# Mutating a nanobody against levodione reductase

The target was levodione reductase from Aspergillaceae, possibly one domain of it: MDRNNSVDSLTDEMWDRCIAINLTAPVKLMREVIPIMREQKSGSIVNVGSKAATSGAASGVAYTASKHGLIGATKNVAWRYKQEGIRCNAVCPGGKKIRSMEYKPLKK

The starting binder was a nanobody of 121 residues: QVQLQESGGGLVQAGGSLRLSCAASGRTDSIILMGWFRQAPGTEREFVAAISWSGVSLYYADSVKGRFTISIDKAKNTVYLQMNSLKPEDTAVYYCAAGSTFRRSGKFDYWGQGTQVTVSS

Backbone model:
């Protein structure tokens, strides 16, 4: 997770592990939880972002890609389920204390 | 093959706080998601909160967001639910649950016995 690898030092193993942990797993878990929230017609998903989710200069290439991808997935889930009382946001623990970076649900 | 033991329930006045704990044992290497559900008498079991085992994703019911915080201590195989600003409507038996694989979509495979939380007005 905390690897600061350049693209020319990146191994397949580092890339695959980073994507699996930071992008694939959260997406699969949203898939598992969404049916529960849809049944209740309510719920809030909070994915843990990073400065690397919005900046290309904050971390290594795999981590940066995975966190940008998580923001994309967060936005898509937010858009798809907004009419069903489900919110999906990403928050970014900041450098000072805790910073929140909340994405508004996409317009209806 | 995963056993879950809840603790920390009890009686508390409205506005108060409690922290629930759920210790997992057995084949804990298979856990990917842990969470809390609750059930009051005469109602269906309701989702409260969940956290991915990695801590990357948090999930809350709207009724508890901002008041309850879920967290995990992977070294102790324990998930916590910090419940603040408790209301009488939070009164329920709280169950810890764990999901062990993605292949069982929408299901938590393992459940604890439950711990009673009673919030007096």
């Amino acid at each position: 997770m905390d690897r600061n690898n350049s693209v020319d030092s990146l191994t397949d193993e580092m890339w695959d592990r980073c994507i699996a942990i930071n992008l694939t797993a959260p997406v699969k878990l949203m898939r598992e939880v969404i049916p529960i929230m849809r049944e209740q017609k309510s719920g809030s998903i909070v994915n843990v972002g990073s400065k690397a989710a919005t900046s290309g200069a904050a971390s290594g290439v795999a981590y940066t890609a995975s966190k940008h991808g998580l923001i994309g997935a967060t936005k898509n889930v937010a858009w798809r389920y907004k009419q069903e009382g489900i919110r999906c946001n990403a928050v970014c623990p900041g450098g000072k204390k805790i910073r929140s970076m909340e994405y508004k649900p996409l317009k209806k | 093959q995963v056993q879950l033991q809840e603790s920390g329930g009890g009686l508390v006045q409205a506005g108060g706080s409690l922290r629930l704990s759920c210790a997992a044992s057995g084949r804990t290497d298979s856990i990917i998601l842990m969470g809390w559900f609750r059930q009051a008498p005469g109602t269906e079991r309701e989702f409260v909160a969940a956290i991915s085992w990695s801590g990357v994703s948090l999930y809350y019911a709207d009724s508890v967001k901002g008041r309850f915080t879920i967290s995990i201590d992977k070294a102790k195989n324990t998930v916590y639910l910090q419940m603040n600003s408790l209301k009488p409507e939070d009164t329920a038996v709280y169950y810890c649950a764990a999901g062990s694989t993605f292949r069982r979509s929408g299901k938590f495979d393992y459940w604890g016995q439950g711990t009673q939380v009673t919030v007096s007005s």

The site combined a helical stretch of the target, carrying Lys28, Leu29, Glu32, Val33 and Ile36, with a strand running from Gly43 to Val48. In the starting model, the binder's CDR2 and adjoining framework paired with that strand through backbone hydrogen bonds, while CDR1, CDR3 and framework phenylalanines lay against the helix. Numbering is sequential along each chain and follows no antibody scheme.

All structures here, and all gains, losses and ties, were computed rather than measured. In each round, a script mutated the best design so far, called the working design.

## Round 1: Gly99Lys

With the binder carrying Gly99Lys, its predicted affinity for the target rose sharply. Gly99, in CDR3, had made no consistent contact, whereas lysine lay against target Glu32 and formed a salt bridge with it. A long, positive side chain reaching this acidic helix residue was the likely source of the gain.

Elsewhere, binder Tyr59 picked up a hydrogen bond to the backbone of target Met30, and binder Val56 lost its packing against target Pro26. This variant became the working design.

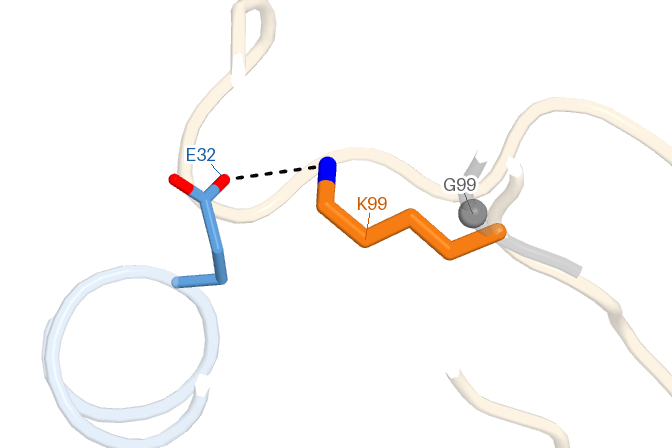
Gly99Lys beside target Glu32, with the old residue in gray, the new side chain in orange and the target residue in blue. Throughout, dashed lines are the polar contacts of just the one model drawn; the discussion ignores those that don't recur across predictions.

## Round 2: Tyr59Phe

After Tyr59Phe, the binder showed a gain in predicted affinity over the working design. This CDR2 residue sat in a hydrophobic patch between the target's helix and strand, formed by Leu29, Met30, Val33, Met37 and Ile45. Phenylalanine kept all that packing and gave up the hydrogen bond to the target's Met30 backbone.

A buried hydroxyl has to shed its water, and here the hydrogen bond probably did not repay that cost. Phe59 was carried forward.

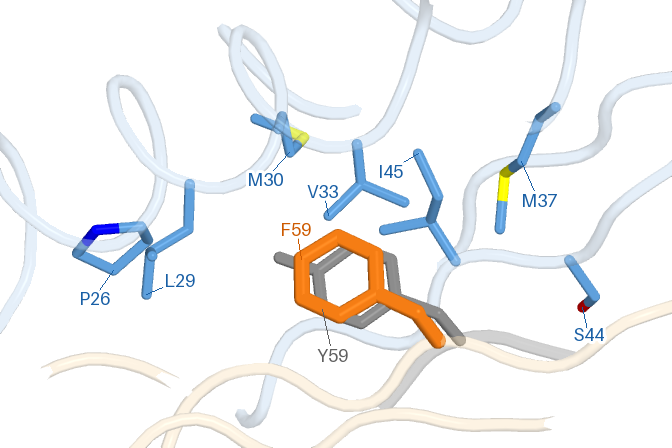
Tyr59Phe among target Leu29, Met30, Val33, Met37 and Ile45.

## Round 3: Phe59Ile and Gly106Asn

The binder bearing Phe59Ile and Gly106Asn was predicted to engage the target far less tightly than the working design did. The variant could not be placed reliably, so its contacts were unknown.

Beforehand, Phe59 had covered the hydrophobic patch, and Gly106 in CDR3 had shared a backbone hydrogen bond with target Glu32. Isoleucine may have underfilled the patch, or asparagine may have disturbed the loop. Neither mutation was kept.

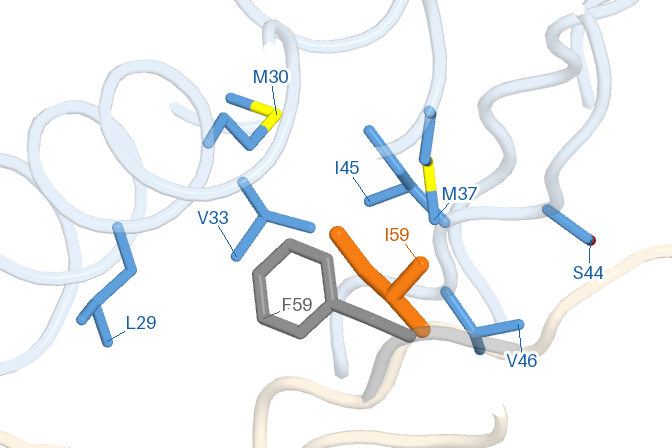
Phe59Ile, laid onto the earlier design's pose, with target Leu29, Met30, Val33, Met37 and Ile45.

## Round 4: Ile32Leu, Leu33Met, Val56Asp and Lys99Leu

Under Ile32Leu, Leu33Met, Val56Asp and Lys99Leu, modelled binding was far worse. In CDR1, Leu32 only grazed target Leu29, where isoleucine had packed, while Met33 kept its contact with target Leu29 and added Val33. In CDR2, Asp56 retained the backbone bond to target Val48 but lost the packing on Pro26 seen in the working design.

Leu99 still rested on target Glu32 but could not form the salt bridge. Binder Phe102 also lost contact with target Lys28 and Leu29, and binder Ser105 lost its bond to target Arg31. The missing charge pair and an acid in nonpolar surroundings were plausible causes, though neither was isolated. The set was discarded.

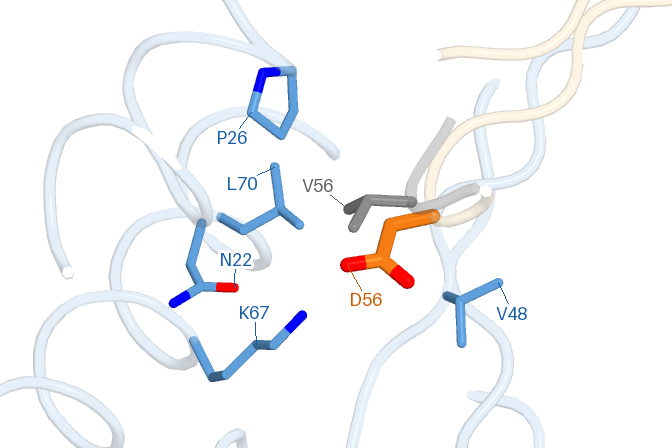
Val56Asp with target Asn22, Pro26 and Val48.

## Round 5: Leu58Val, Phe102Asp, Arg104Lys and Ser105Lys

When the binder carried Leu58Val, Phe102Asp, Arg104Lys and Ser105Lys, its computed affinity fell steeply. Val58 preserved CDR2's backbone bond to target Val46 and added packing there. In CDR3, Asp102 lost the contacts that phenylalanine had made with target Lys28 and Leu29. Lys105 gave up serine's hydrogen bonds to target Arg31 and Glu32, and position 104 stayed marginal.

Replacing a packed ring with an acid near target Glu32 looked costly, but the other mutations may have shared the blame. The working design stood.

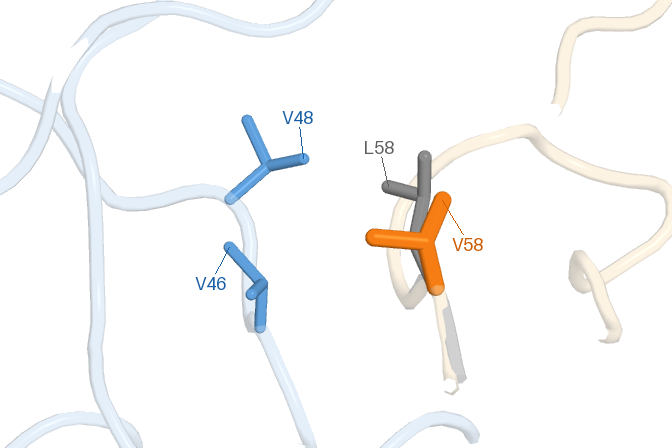
Leu58Val next to target Val46 and Val48.

## Round 6: Leu58Asn, Phe59Val, Ser105Arg and Gly106Ala

After Leu58Asn, Phe59Val, Ser105Arg and Gly106Ala, the binder showed a large loss in predicted affinity, and no trustworthy arrangement of the complex emerged. The original residues had held the target's strand at Val46, its hydrophobic patch, and its helix at Arg31 and Glu32.

As in round 3, both the ring at binder position 59 and the glycine at 106 were gone, so their effects could not be separated. Nothing was retained.

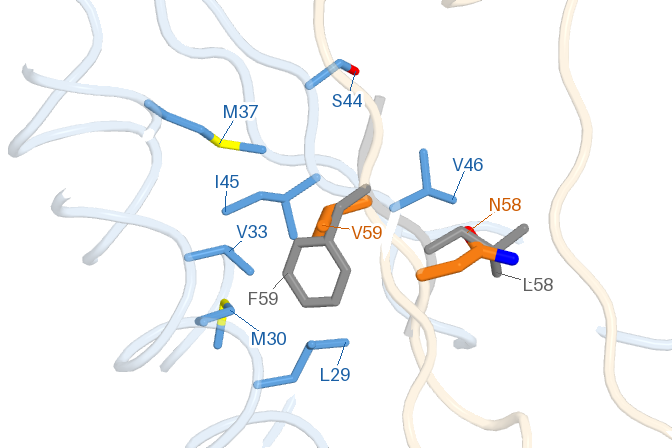
Phe59Val and Leu58Asn with target Leu29, Val33, Met37, Ile45 and Val46.

## Round 7: Ser105Leu

The binder bearing Ser105Leu was predicted to engage the target about as tightly as the working design did. Serine's hydrogen bonds to target Arg31 and Glu32 gave way to leucine packing against those residues and Pro35. Binder Gly106 gained a hydrogen bond from its backbone to target Glu32, while binder Phe108 lost its packing on target Ile36.

The gains and losses apparently cancelled, and Ser105 stayed.

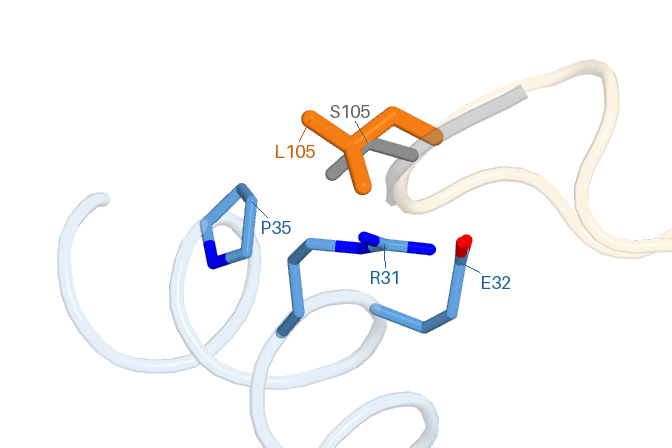
Ser105Leu beside target Arg31, Glu32 and Pro35.

## Round 8: Arg104Val

Under Arg104Val, predicted binding was worse. Both side chains merely brushed target Glu32, so the contacts did not explain the drop. Arginine may have offered longer-range attraction, or branched valine may have suited the CDR3 backbone poorly. The working design kept Arg104.

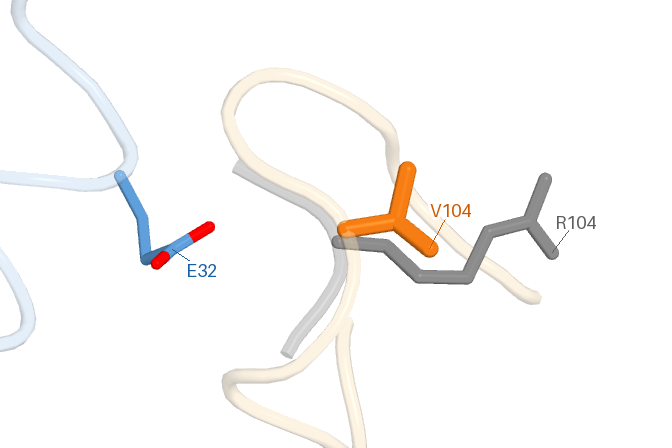
Arg104Val near target Glu32.

## Round 9: Phe59Arg, Phe102Met, Arg104Lys and Phe108Tyr

With Phe59Arg, Phe102Met, Arg104Lys and Phe108Tyr in the binder, its expected affinity fell a long way. The modelled complex was too uncertain to read contacts from.

All three phenylalanines had packed against the target: Phe59 in the hydrophobic patch, Phe102 on Lys28 and Leu29, and Phe108 on Ile36. Putting a charged arginine into the patch was the most obvious chemical mismatch, although it was not tested alone. The variant was dropped.

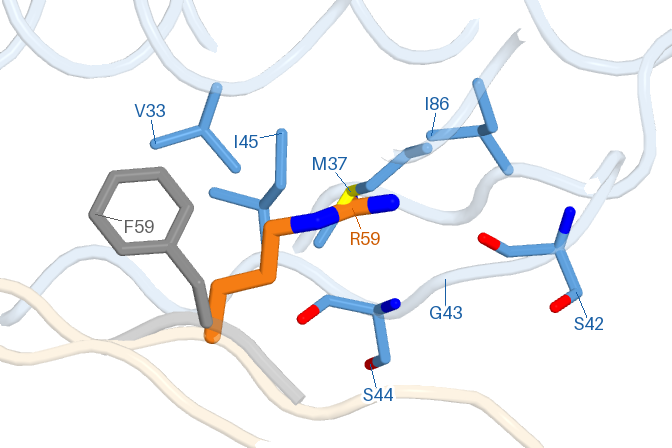
Phe59Arg, superimposed on the earlier design's pose, with target Val33, Met37, Ser44 and Ile45.

## Round 10: Leu33Met

After Leu33Met, the binder was roughly level with the working design in predicted affinity. Leucine at this CDR1 position packed against target Leu29, and methionine reached target Val33 as well. The extra contact brought no clear benefit, perhaps because a more flexible side chain costs more to hold still. Leu33 remained.

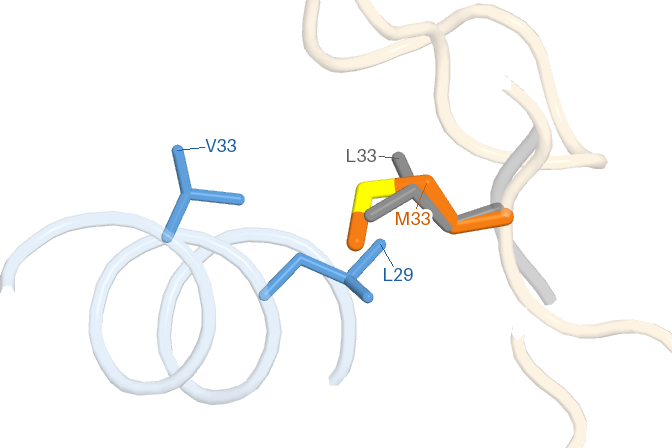
Leu33Met with target Leu29 and Val33.

## Round 11: Val56Phe and Phe102Tyr

The binder bearing Val56Phe and Phe102Tyr was modelled as engaging the target more tightly than the working design did. Phe56 kept the backbone bond to target Val48 and packed against that residue, where valine had packed against target Pro26. Tyr102 stayed on target Lys28 and exchanged Leu29 for Glu32.

A larger hydrophobic side chain may have covered the strand better, and tyrosine may have suited the charged side of the helix. Either could have supplied the gain, and both entered the working design.

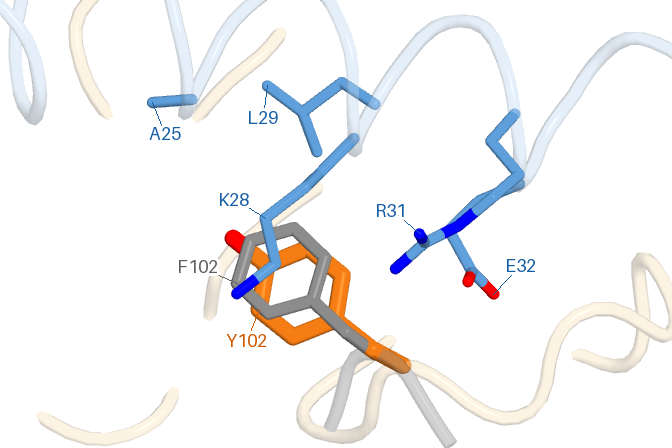
Phe102Tyr among target Lys28, Leu29, Arg31 and Glu32.

## Round 12: Phe56Tyr

Under Phe56Tyr, computed binding was essentially unaffected. Tyrosine reproduced both the backbone bond and the packing with target Val48. Unlike the hydroxyl at binder position 59, this one carried no evident penalty, possibly because it could stay in water. The working design was unchanged.

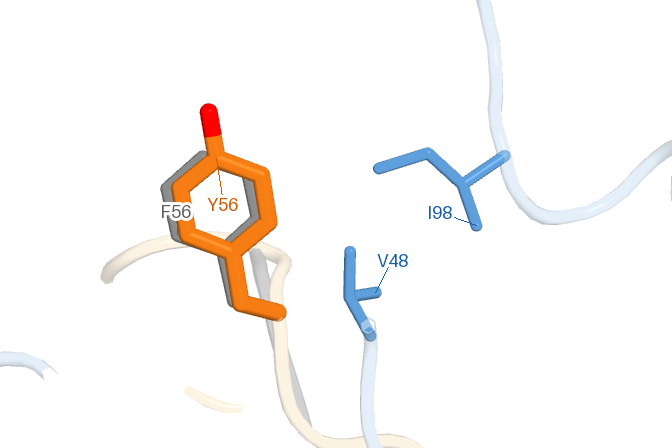
Phe56Tyr near target Val48 and Ile98.

## Round 13: Asp29Phe, Phe56Leu, Thr101Ser and Ser105Lys

Once the binder carried Asp29Phe, Phe56Leu, Thr101Ser and Ser105Lys, its predicted affinity rose. Leu56 maintained the bond and packing with target Val48, so those contacts needed no ring. Ser105 by now only skimmed target Glu32 and Pro35, whereas Lys105 packed against target Arg31, presumably through its hydrocarbon stem.

Binder position 29, in CDR1, had no lasting target contact before or after, and Ser101 lost threonine's faint touch on target Glu32. The new packing may have helped, but no single mutation could be credited. All four were carried forward.

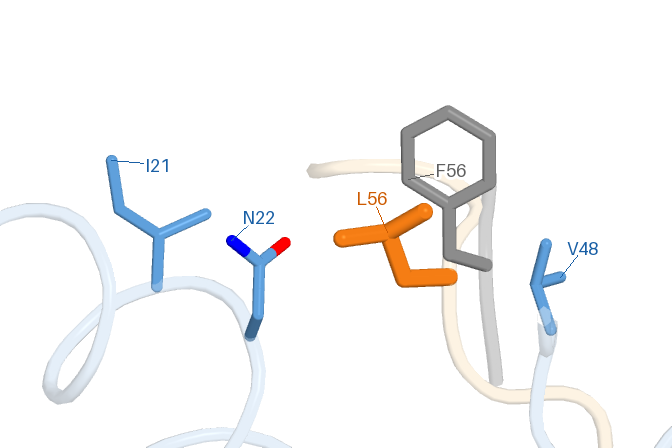
Phe56Leu with target Ile21, Asn22 and Val48.

## Round 14: Phe59Tyr, Lys99Arg, Lys105His and Gly106Pro

After Phe59Tyr, Lys99Arg, Lys105His and Gly106Pro, the binder showed a heavy loss in computed affinity. Tyr59 restored the hydrogen bond to target Met30, and Arg99 kept the salt bridge to target Glu32. His105 lost the packing on target Arg31. Pro106, which has no backbone NH to donate, lost glycine's bond to target Glu32 and only grazed Pro35 and Ile36.

Nearby, binder Tyr102 shifted from target Glu32 to Leu29 and gained a backbone hydrogen bond to Arg31, while binder Arg104 came close to that same positive residue. A distorted CDR3 may have added to the hydroxyl penalty suggested by round 2. None of these mutations was kept.

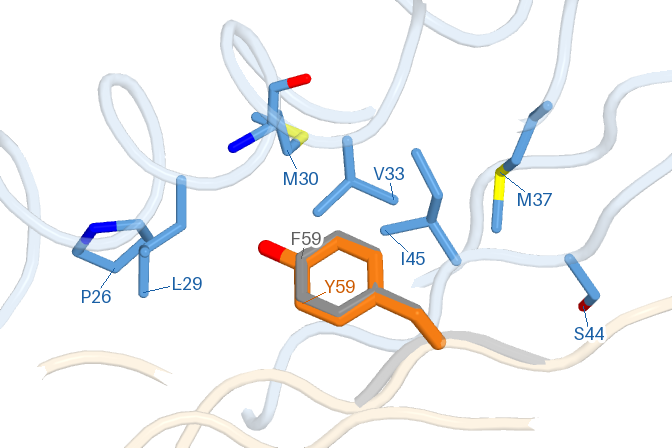
Phe59Tyr among target Leu29, Met30, Val33, Met37 and Ile45.

## Round 15: Phe59Tyr and Tyr102Phe

The binder bearing Phe59Tyr and Tyr102Phe was predicted to hold the target less tightly than the working design did. Tyr59 again kept its packing and bonded to the backbone of target Met30, and Phe102 added target Leu29 to its contacts with Lys28 and Glu32.

More contacts therefore did not make a better design. The result agreed with round 2's preference for Phe59, though position 102 may also have contributed. Both reversions were rejected.

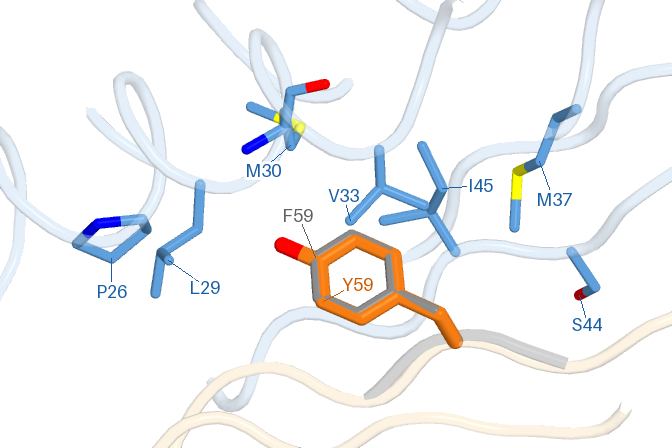
Phe59Tyr with target Met30 and the surrounding Leu29, Val33, Met37 and Ile45.

## Round 16: Lys99Arg

Under Lys99Arg, modelled binding was worse. Arginine preserved the packing and salt bridge with target Glu32, but neighbouring contacts changed. Binder Tyr102 traded target Glu32 for Leu29, and binder Lys105 lost its packing on target Arg31 while gaining a backbone hydrogen bond to Glu32.

The bulkier guanidinium group probably fitted this part of CDR3 less well, despite carrying the same charge. Lys99 stayed.

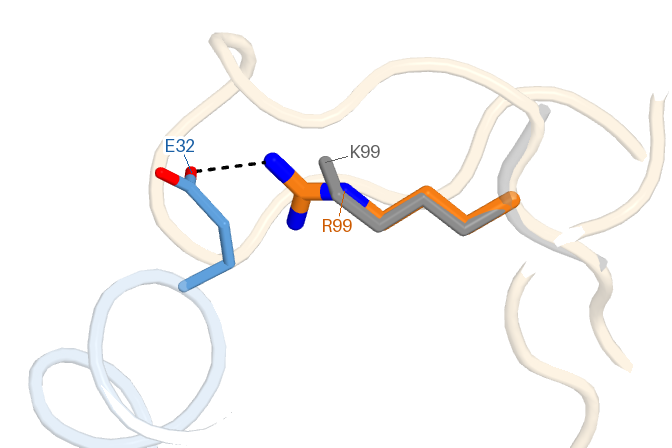
Lys99Arg beside target Glu32.

## Round 17: Leu33Met and Leu58Arg

With the binder carrying Leu33Met and Leu58Arg, its predicted affinity fell. Met33 again reached target Val33 as well as Leu29, and Arg58 kept the backbone bond to target Val46. Binder Ser57 and Gly106 gained hydrogen bonds to target Asn47 and Glu32, respectively, and binder Tyr102 gained packing on target Leu29.

These contacts did not account for the loss. Since Leu33Met alone had been neutral in an earlier working design, Arg58 was the likelier cause. The pair was discarded.

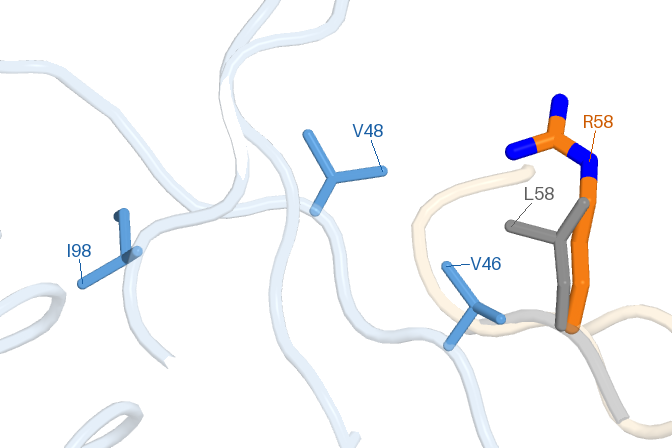
Leu58Arg near target Val46, Val48 and Ile98.

## The final design and what the target wants

The best design overall came from round 13, and its predicted binding was far better than that of the starting nanobody. It carried Asp29Phe, Val56Leu, Tyr59Phe, Gly99Lys, Thr101Ser, Phe102Tyr and Ser105Lys, and its interface was modelled with confidence.

Its sequence was: QVQLQESGGGLVQAGGSLRLSCAASGRTFSIILMGWFRQAPGTEREFVAAISWSGLSLFYADSVKGRFTISIDKAKNTVYLQMNSLKPEDTAVYYCAAKSSYRRKGKFDYWGQGTQVTVSS

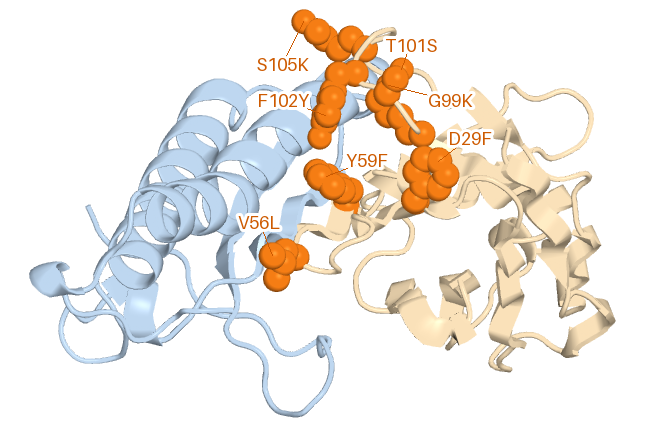
The whole final complex, with the target in pale blue, the binder in pale orange and the side chains that differ from the start as orange spheres.

The predictions most clearly favored two binder residues, each supported by a single mutation: lysine at 99 to pair with target Glu32, and phenylalanine at 59 to fill the hydrophobic patch between helix and strand. Around them, backbone hydrogen bonds joined binder positions 56, 58 and 60 to target Val48, Val46 and Ser44, and binder Gly106 to target Glu32. Binder Ile32 and Leu33 covered target Leu29, while in the framework Phe47 rested on target Ile36 and Asp62 formed a salt bridge with target Arg87.

With less certainty, because they arrived in groups, the predictions favored leucine or an aromatic residue at binder position 56, an aromatic ring at 102 against target Lys28, and lysine at 105, where serine and leucine were also tolerated.

They disfavored tyrosine at 59, arginine at 99, valine at 104 and probably arginine at 58. Every variant that removed the ring at 59, replaced Gly106, or put aspartate at 56 or 102 was predicted to bind far worse, so those changes are best avoided, although none was tested alone.